# A nanobody against a plasmid stabilization protein

The target is a plasmid stabilization protein from Flavobacteriales.

Target sequence: MGYKLQISEAADSDITHAIAYYEHIRKGLSIDFELCLEEGYADILRTPLGYQYRYEEVRVKFIRRFPFGIHYLVEGTDIYVLSVFHTSQNPKKWTNRLSSE

Starting nanobody, numbered sequentially rather than by an antibody scheme: QVQLVESGGGLVQTGDSLRLSCAASGRTDSLNTMGWFRQAPGKERELVAAILLRTGTTYYADFAKGRFTISRDNAKNMLYLRMSSLKPEDTAVYYCAAGPALSFRKKAEEYDYWGQGTQVTVSS

Predicted complex (target, then binder):
């Protein structure tokens, strides 16, 4: 019945870099980022098809407080997070992850 | 303050399936992330899979994708690893780990609590 959400290696790398960035800016800020990211996962799990397509079948959920989007695919009841990108990043970086194997 | 106890290891043959269980007890309300690590002889502990307890969000190492499934039962404080299509290279001691982190941690030193491990041996 429920959806399952899985984080890709590429998305995990994105998250790791964002965590390091915010911890460098201010001790403890990365915890706030992680909480907002977890809220984003929960929102996606609640309404997986409710967020805007950006390209192909990739949807984006923008998280609170931080200028990041969760880019994901839905296949059946499986949700695959492809990237966690800063909102100012070049859209072509998103398509490279879809065409790269 | 948190205790982790693994079970379900054993000797199996190539191609077999095996399910590992990890029972968590104590102050489990502080835990946000759990995972399975493995350590083959002469190698460092490596992450197999991790799960965020609040959402059930998962992460898998490349070697585990498509063959292994991590899951949890929060009501019973149980973590599971179902392993299928086992290969001799999966032979290792498997450890349950837990901590308060709100996102995945790949390094063993970032987890606060550990079980004693359960041996999985896959013969040809």
């Amino acid at each position: 019945m429920g959806y399952k959400l899985q984080i890709s290696e590429a998305a995990d790398s994105d998250i790791t870099h964002a965590i390091a960035y915010y911890e460098h800016i201010r001790k403890g800020l990365s915890i706030d980022f992680e909480l907002c990211l977890e809220e984003g996962y929960a929102d996606i799990l609640r309404t997986p098809l409710g967020y805007q397509y950006r390209y192909e079948e990739v949807r984006v959920k923008f998280i609170r407080r931080f200028p990041f989007g969760i880019h994901y695919l839905v296949e059946g009841t499986d949700i695959y997070v492809l990237s966690v990108f800063h909102t100012s990043q070049n859209p072509k970086k998103w398509t490279n992850r879809l065409s790269s194997e | 303050q948190v205790q982790l106890v693994e079970s379900g290891g054993g000797l199996v043959q190539t191609g077999d399936s095996l399910r590992l269980s990890c029972a968590a007890s104590g102050r489990t309300d502080s835990l946000n992330t759990m995972g399975w690590f493995r350590q083959a002889p002469g190698k460092e502990r490596e992450l197999v899979a991790a799960i965020l307890l609040r959402t059930g969000t998962t992460y898998y190492a490349d070697f585990a994708k498509g063959r292994f499934t991590i899951s949890r039962d929060n009501a019973k404080n149980m973590l599971y690893l179902r392993m299928s299509s086992l290969k001799p290279e999966d032979t290792a001691v498997y450890y349950c780990a837990a901590g308060p982190a709100l996102s995945f941690r790949k390094k063993a030193e970032e987890y606060d609590y550990w079980g004693q491990g359960t041996q999985v041996t896959v013969s040809s």

All structures and binding changes are computed, not measured, reflecting how a model judges each variant's interface.

## CDR3 and the target's helices

The first substitution is S103Q, in the binder's CDR3 loop. Ser103 has no assignable partners, because the starting design cannot be placed reliably on the target. S103Q is predicted to improve binding, and the variant becomes the incumbent, the design on which further substitutions are made. Gln103 lies against target Ile15, Ile19, Glu34 and Leu37, with a backbone hydrogen bond to Glu34 and another hydrogen bond to Tyr41. Glutamine plausibly reaches across a nonpolar patch that serine is too short to cover.

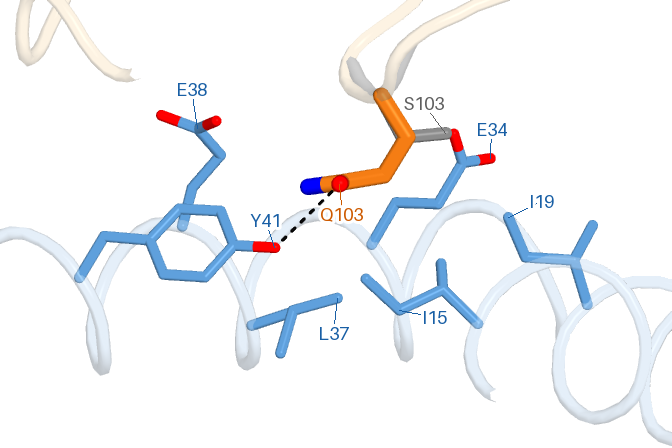
S103Q near target Ile15, Ile19, Glu34, Leu37 and Tyr41, with the old side chain gray, the new one orange and target residues blue. The close-ups each come from a single predicted structure, whose polar contacts are dashed; the discussion ignores those that don't recur across predictions.

Next door, L102P replaces a leucine resting on target Glu34 and Leu35. With this substitution, predicted affinity climbs, and the proline is carried forward. It keeps both partners. Elsewhere, binder Tyr59 gains contact with target Ile7 and binder Phe104 with target Asp12, while binder Gln103 leaves target Leu37. Proline restricts the backbone, so it may hold the loop in a suitable shape.

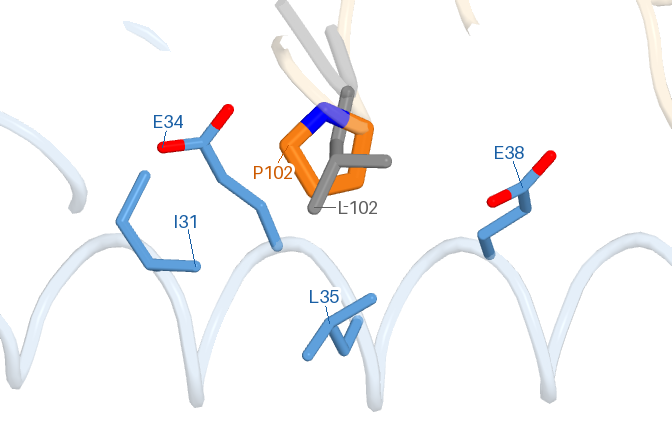
L102P beside target Ile31, Glu34, Leu35 and Glu38.

## Side chains of CDR2 and CDR3

Y59G removes a CDR2 tyrosine that touches target Ile7 and Asp12 and hydrogen-bonds to Glu9. Against the incumbent, this variant ranks far lower for predicted binding. The model finds no dependable arrangement for the pair, presumably because glycine supplies neither the ring's surface nor its hydroxyl.

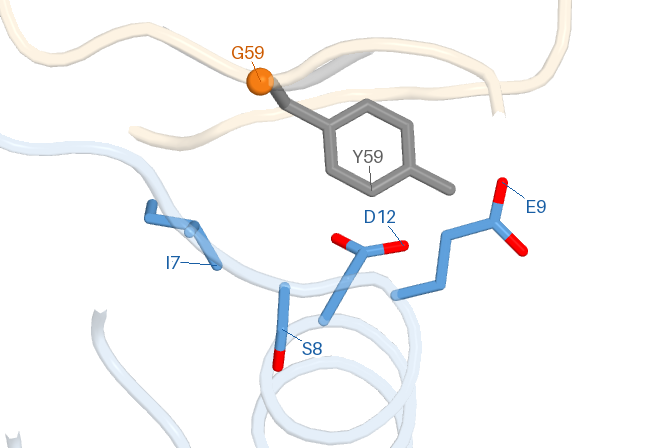
Y59G with target Ile7, Ser8, Glu9 and Asp12.

Q103K puts lysine where the binder's glutamine meets target Ile15, Glu34 and Tyr41, hydrogen-bonding to the last two. The modelled interface is likely far worse than the incumbent's, and the binder's placement becomes uncertain. A positive charge might seem attractive near a glutamate, but burying it beside nonpolar residues may cost more than it returns.

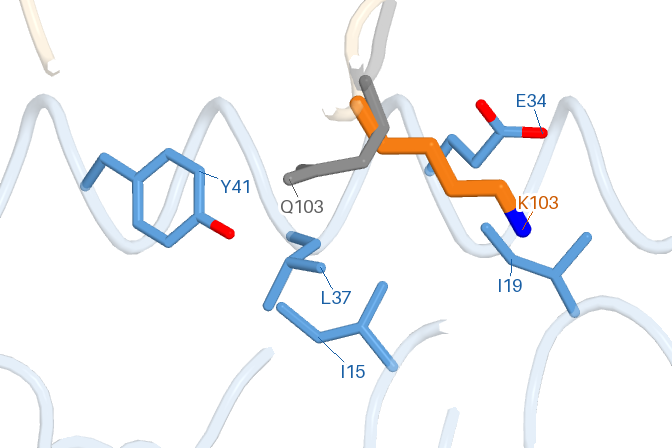
Q103K overlaid on the incumbent's pose, among target Ile15, Ile19, Glu34, Leu37 and Tyr41.

G56R adds a long, charged side chain at a CDR2 glycine that only grazes target Leu5. Predicted recognition of the target is far poorer than in the incumbent, with no trustworthy complex. So faint a contact does not explain the loss; the loop may need a backbone turn that glycine makes easily.

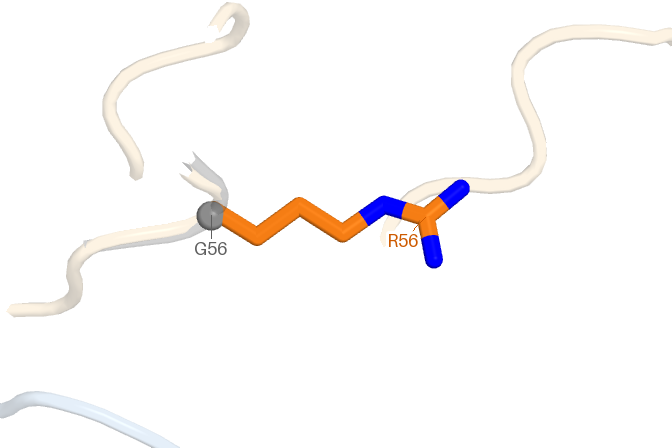
G56R, with no target residue near enough to draw.

T57Q lengthens a CDR2 residue nestled against target Leu5, Ile7 and Tyr41. It is predicted to impair binding severely, and no reliable contacts can be read from the variant. This largely hydrophobic cluster may have little room for a longer side chain with a polar end.

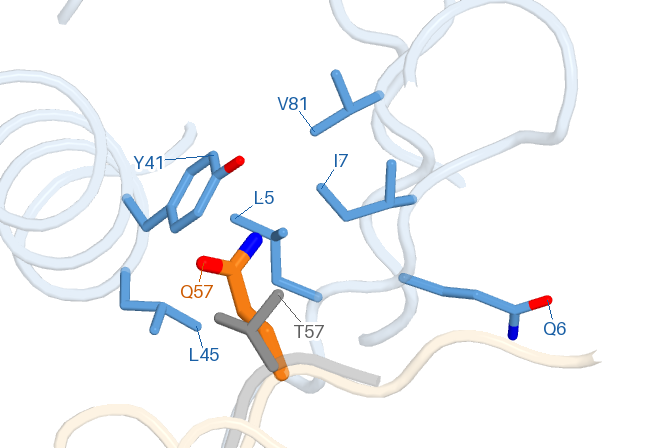
T57Q overlaid on the incumbent's pose, near target Leu5, Ile7, Tyr41 and Leu45.

Q103N keeps the amide of binder Gln103, which contacts target Ile15, Glu34 and Tyr41, but shortens the side chain by one carbon. Expected affinity falls sharply, and the binder has no settled position. With serine, lysine and asparagine all faring worse than glutamine, the site appears to need both reach and a neutral tip.

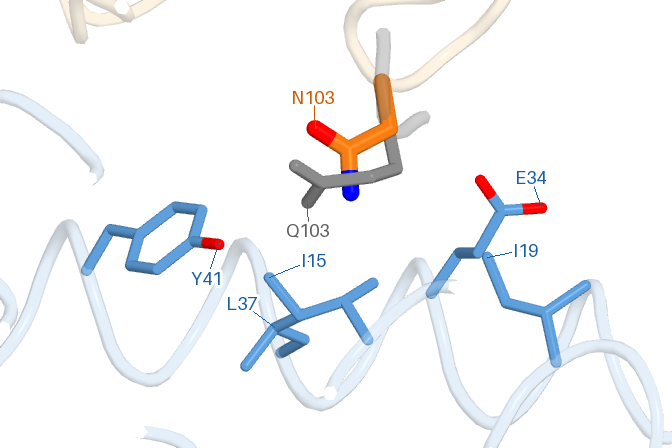
Q103N among target Ile15, Ile19, Glu34, Leu37 and Tyr41.

## Around target Ile7 and Tyr41

T57V and F104W arrive together. Binder Thr57 sits against target Leu5, Ile7 and Tyr41, and binder Phe104 against target Ile7 and Asp12. Compared with the incumbent, the variant ranks higher for predicted binding and takes its place.

Val57 keeps the same neighbours, while Trp104 stays on target Ile7 and hydrogen-bonds to Asp12. Binder Thr55 loses contact with target Leu45, and binder Tyr59 with target Ile7. Valine swaps threonine's hydroxyl for a methyl, which should suit nonpolar surroundings, and tryptophan offers a ring NH that phenylalanine lacks. Either or both could account for the gain, since neither is tried alone.

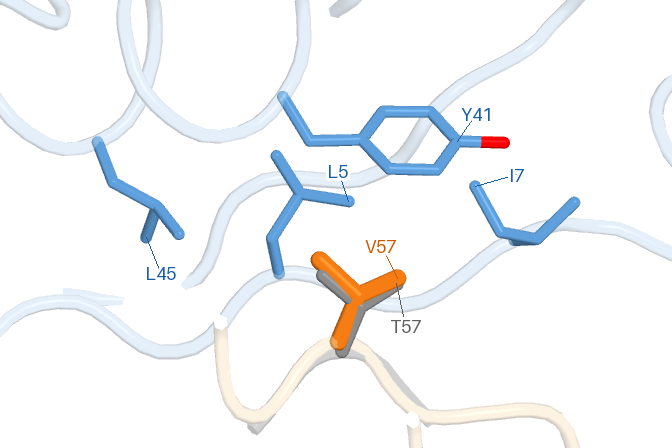
T57V with target Leu5, Ile7, Tyr41 and Leu45.

L52Q puts a polar residue in place of a CDR2 leucine touching target Glu38 and Tyr41. The computed interface is likely better, making this the new incumbent. Gln52 retains both contacts, while binder Thr55 gives up its hydrogen bond to target Glu38 and its contact with Ala42. These changes do not explain the improvement, though an amide may be more comfortable than leucine beside a carboxylate.

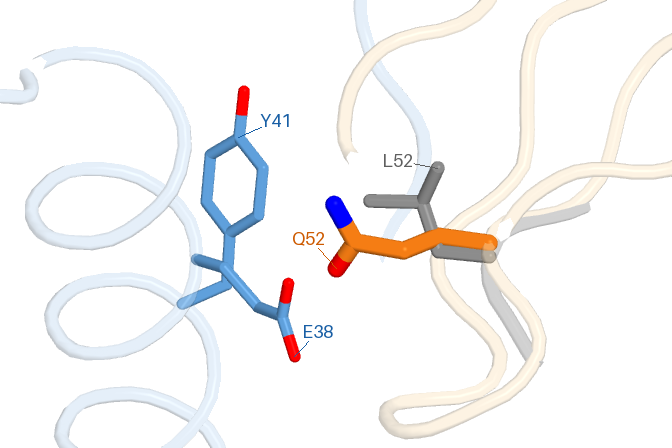
L52Q beside target Glu38 and Tyr41.

## The target's acidic residues and strand edge

The next variant pairs Y59G with A101H. Binder Tyr59 now lies against target Glu9 and Asp12, hydrogen-bonding to Glu9, while binder Ala101 just brushes target Glu34. Modelled recognition is much poorer than in the incumbent.

Gly59 scarcely reaches target Ile7, and His101 still only brushes target Glu34. Binder Asp62 comes against the like-charged target Glu9, and binder Gln52 loses target Glu38. The missing tyrosine is the likelier cause, given the earlier Y59G result, but histidine's own effect is unknown.

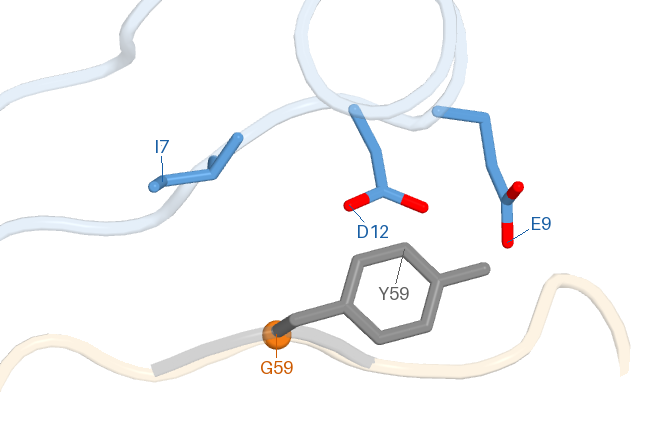
Y59G, from the paired substitution, with target Ile7, Glu9 and Asp12.

G56R is now made in the current incumbent, whose Gly56 still has only a glancing contact with target Leu5. It is expected to weaken binding greatly. Again no credible complex forms in the model, consistent with a role for glycine in the loop's shape.

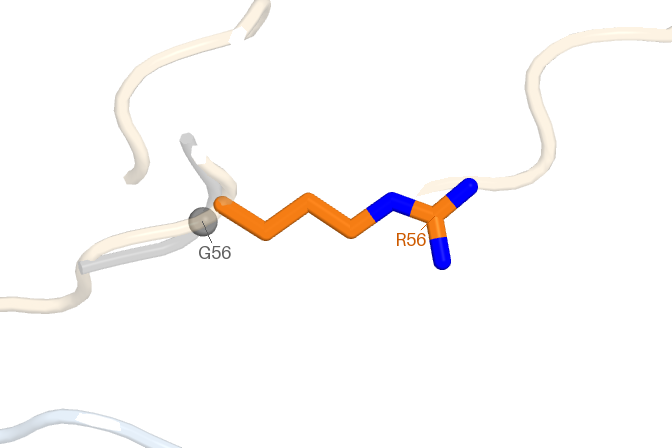
G56R in close-up, with no target residue in drawing range.

Y59G is then made alone, removing the side chain that engages target Glu9 and Asp12. Predicted affinity drops steeply, and the binder can no longer be positioned with confidence. Losing the tyrosine is therefore enough for a large setback without A101H.

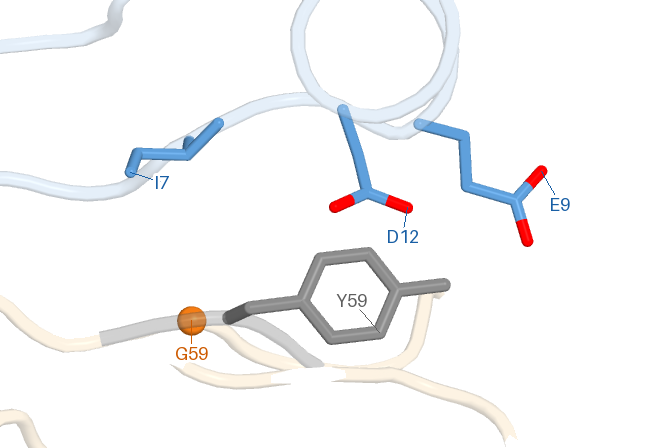
Y59G near target Ile7, Glu9 and Asp12.

R105W exchanges a CDR3 arginine, salt-bridged to target Glu34, for tryptophan. The variant ranks far below the incumbent for computed binding, and its docking is unresolved. A bulky neutral ring cannot replace the charge pairing, which is the likely reason.

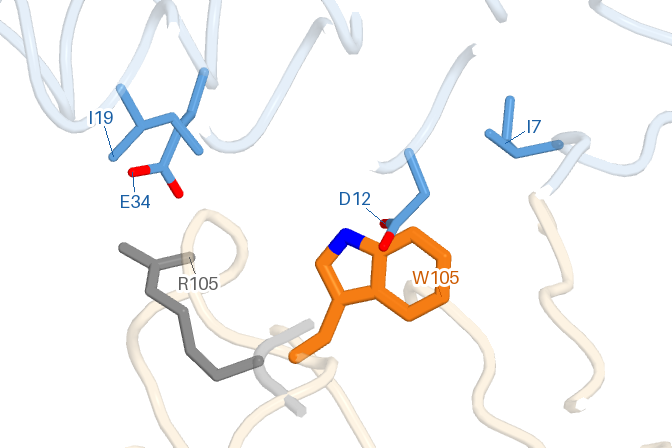
R105W overlaid on the incumbent's pose, with target Ile7, Asp12, Ile19 and Glu34.

T58P alters a CDR2 residue whose backbone hydrogen-bonds to the backbone of target Leu5 and Ile7, as neighbouring strands do in a sheet. The predicted interface is likely much worse than the incumbent's. Pro58 only skims target Leu5. Binder Tyr59 loses target Glu9, which gains a salt bridge to binder Lys65, and binder Thr55 leaves target Glu38. Proline has no backbone NH to donate, so it probably breaks the strand pairing.

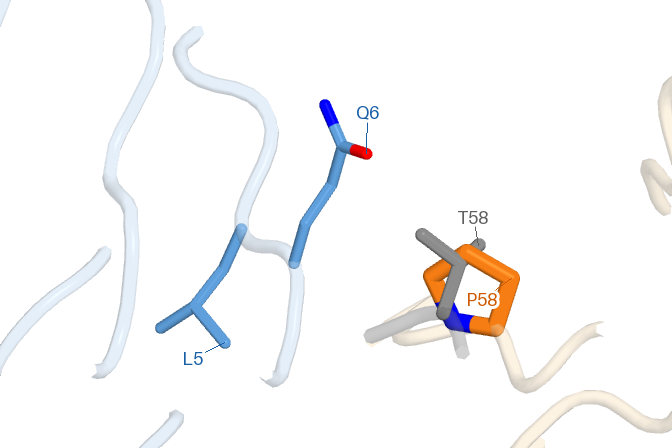
T58P beside target Leu5 and Gln6.

## Both loops across helix and strand

T55F places an aromatic ring where a small CDR2 threonine leans on target Glu38. Expected recognition is far weaker than in the incumbent. Phe55 touches target Leu35, Glu38 and Glu39, but the whole binder shifts. Its Val57 trades target Leu5 for Ala42 and Leu45, and its Gln103 gains a hydrogen bond to target Glu38. Meanwhile, its Arg54 loses a salt bridge to that glutamate, and its Gln52 leaves target Tyr41. The new contacts apparently do not repay those displaced.

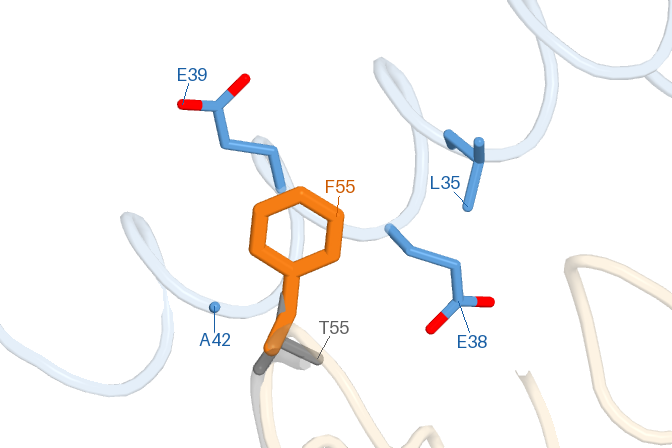
T55F with the old binder overlaid on the new pose, near target Leu35, Glu38, Glu39 and Ala42.

T58R puts arginine at the binder position that pairs with the backbone of target Leu5 and Ile7. It is predicted to impair binding badly, leaving no well-defined complex. Arginine retains a backbone NH, so the side chain seems to matter too. Threonine's branched shape may favor the extended backbone that pairing requires.

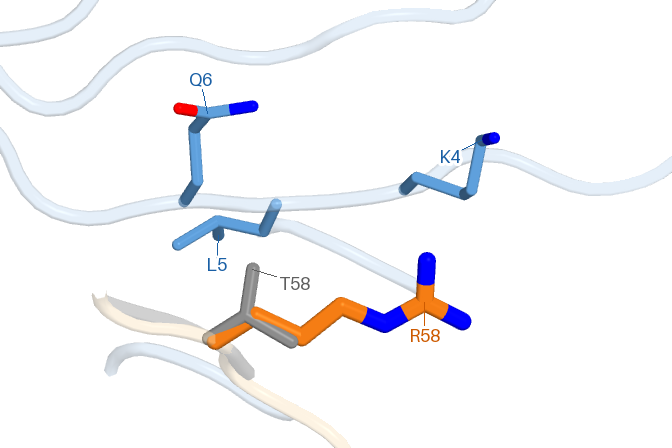
T58R overlaid on the incumbent's pose, beside target Lys4, Leu5 and Gln6.

P102Y replaces the CDR3 proline resting on target Glu34 and Leu35. Predicted affinity slips, plainly though not drastically. Tyr102 keeps target Leu35 and reaches Ile31, but loses Glu34. Proline has now outranked both leucine and tyrosine, suggesting that loop shape counts for more here than side-chain size.

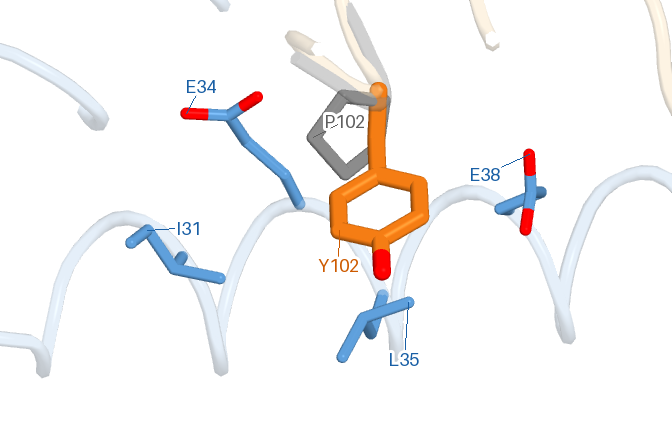
P102Y with target Ile31, Glu34, Leu35 and Glu38.

R105Y substitutes tyrosine for the binder arginine that pairs with target Glu34. Set against the incumbent, it ranks far lower for predicted binding and yields no convincing placement. Tyrosine can donate a hydrogen bond but, like tryptophan, lacks the positive charge that this site seems to need.

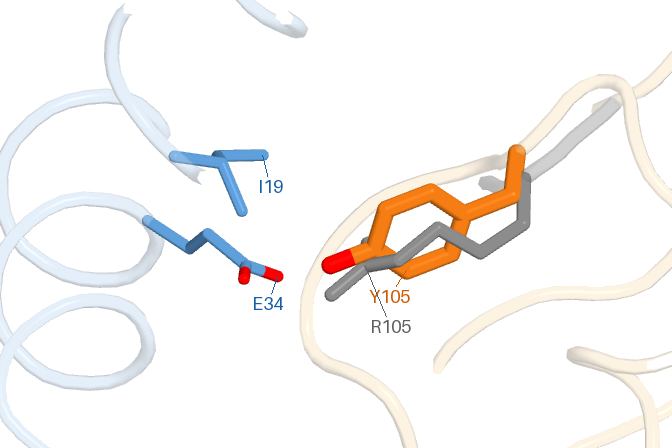
R105Y overlaid on the incumbent's pose, near target Ile19 and Glu34.

## The whole interface

The best design carries L52Q, T57V, L102P, S103Q and F104W. It ranks far above the start for predicted binding, and its interface is modelled with confidence.

Final sequence: QVQLVESGGGLVQTGDSLRLSCAASGRTDSLNTMGWFRQAPGKERELVAAIQLRTGVTYYADFAKGRFTISRDNAKNMLYLRMSSLKPEDTAVYYCAAGPAPQWRKKAEEYDYWGQGTQVTVSS

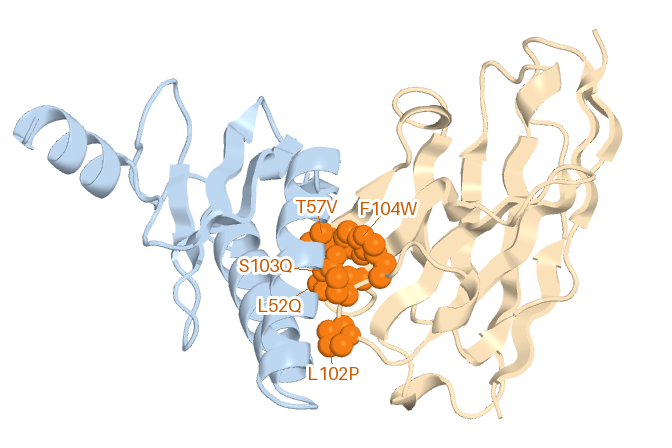
The final complex, with the target pale blue, the binder pale orange and side chains that differ from the start as orange spheres.

The predictions favor a binder whose CDR2 pairs with the target's strand at Leu5 and Ile7 through the backbone of binder Thr58. On one side, a compact residue such as valine at 57 fits target Leu5, Ile7 and Tyr41. On the other, binder Tyr59 engages target Glu9 and Asp12, and framework Tyr60 rests on target Gln6. The loop does best with glycine at 56, a small residue at 55 and glutamine at 52.

In CDR3, they favor proline at 102, glutamine at 103 reaching target Ile15 and Ile19, and an aromatic at 104 over target Ile7, with tryptophan supported only alongside Val57. Positive binder residues meet the target's acids: Arg54 pairs with target Glu38, Arg105 with target Glu34, and Lys106 with target Glu9 and Asp12. Of these, only Arg105 is tested by substitution.

The changes to avoid in the binder, by these predictions, are added bulk at 55 through 57, proline or arginine at 58, loss of the tyrosine at 59, tyrosine at 102, a shorter or positively charged side chain at 103, and a neutral aromatic in place of the charge at 105.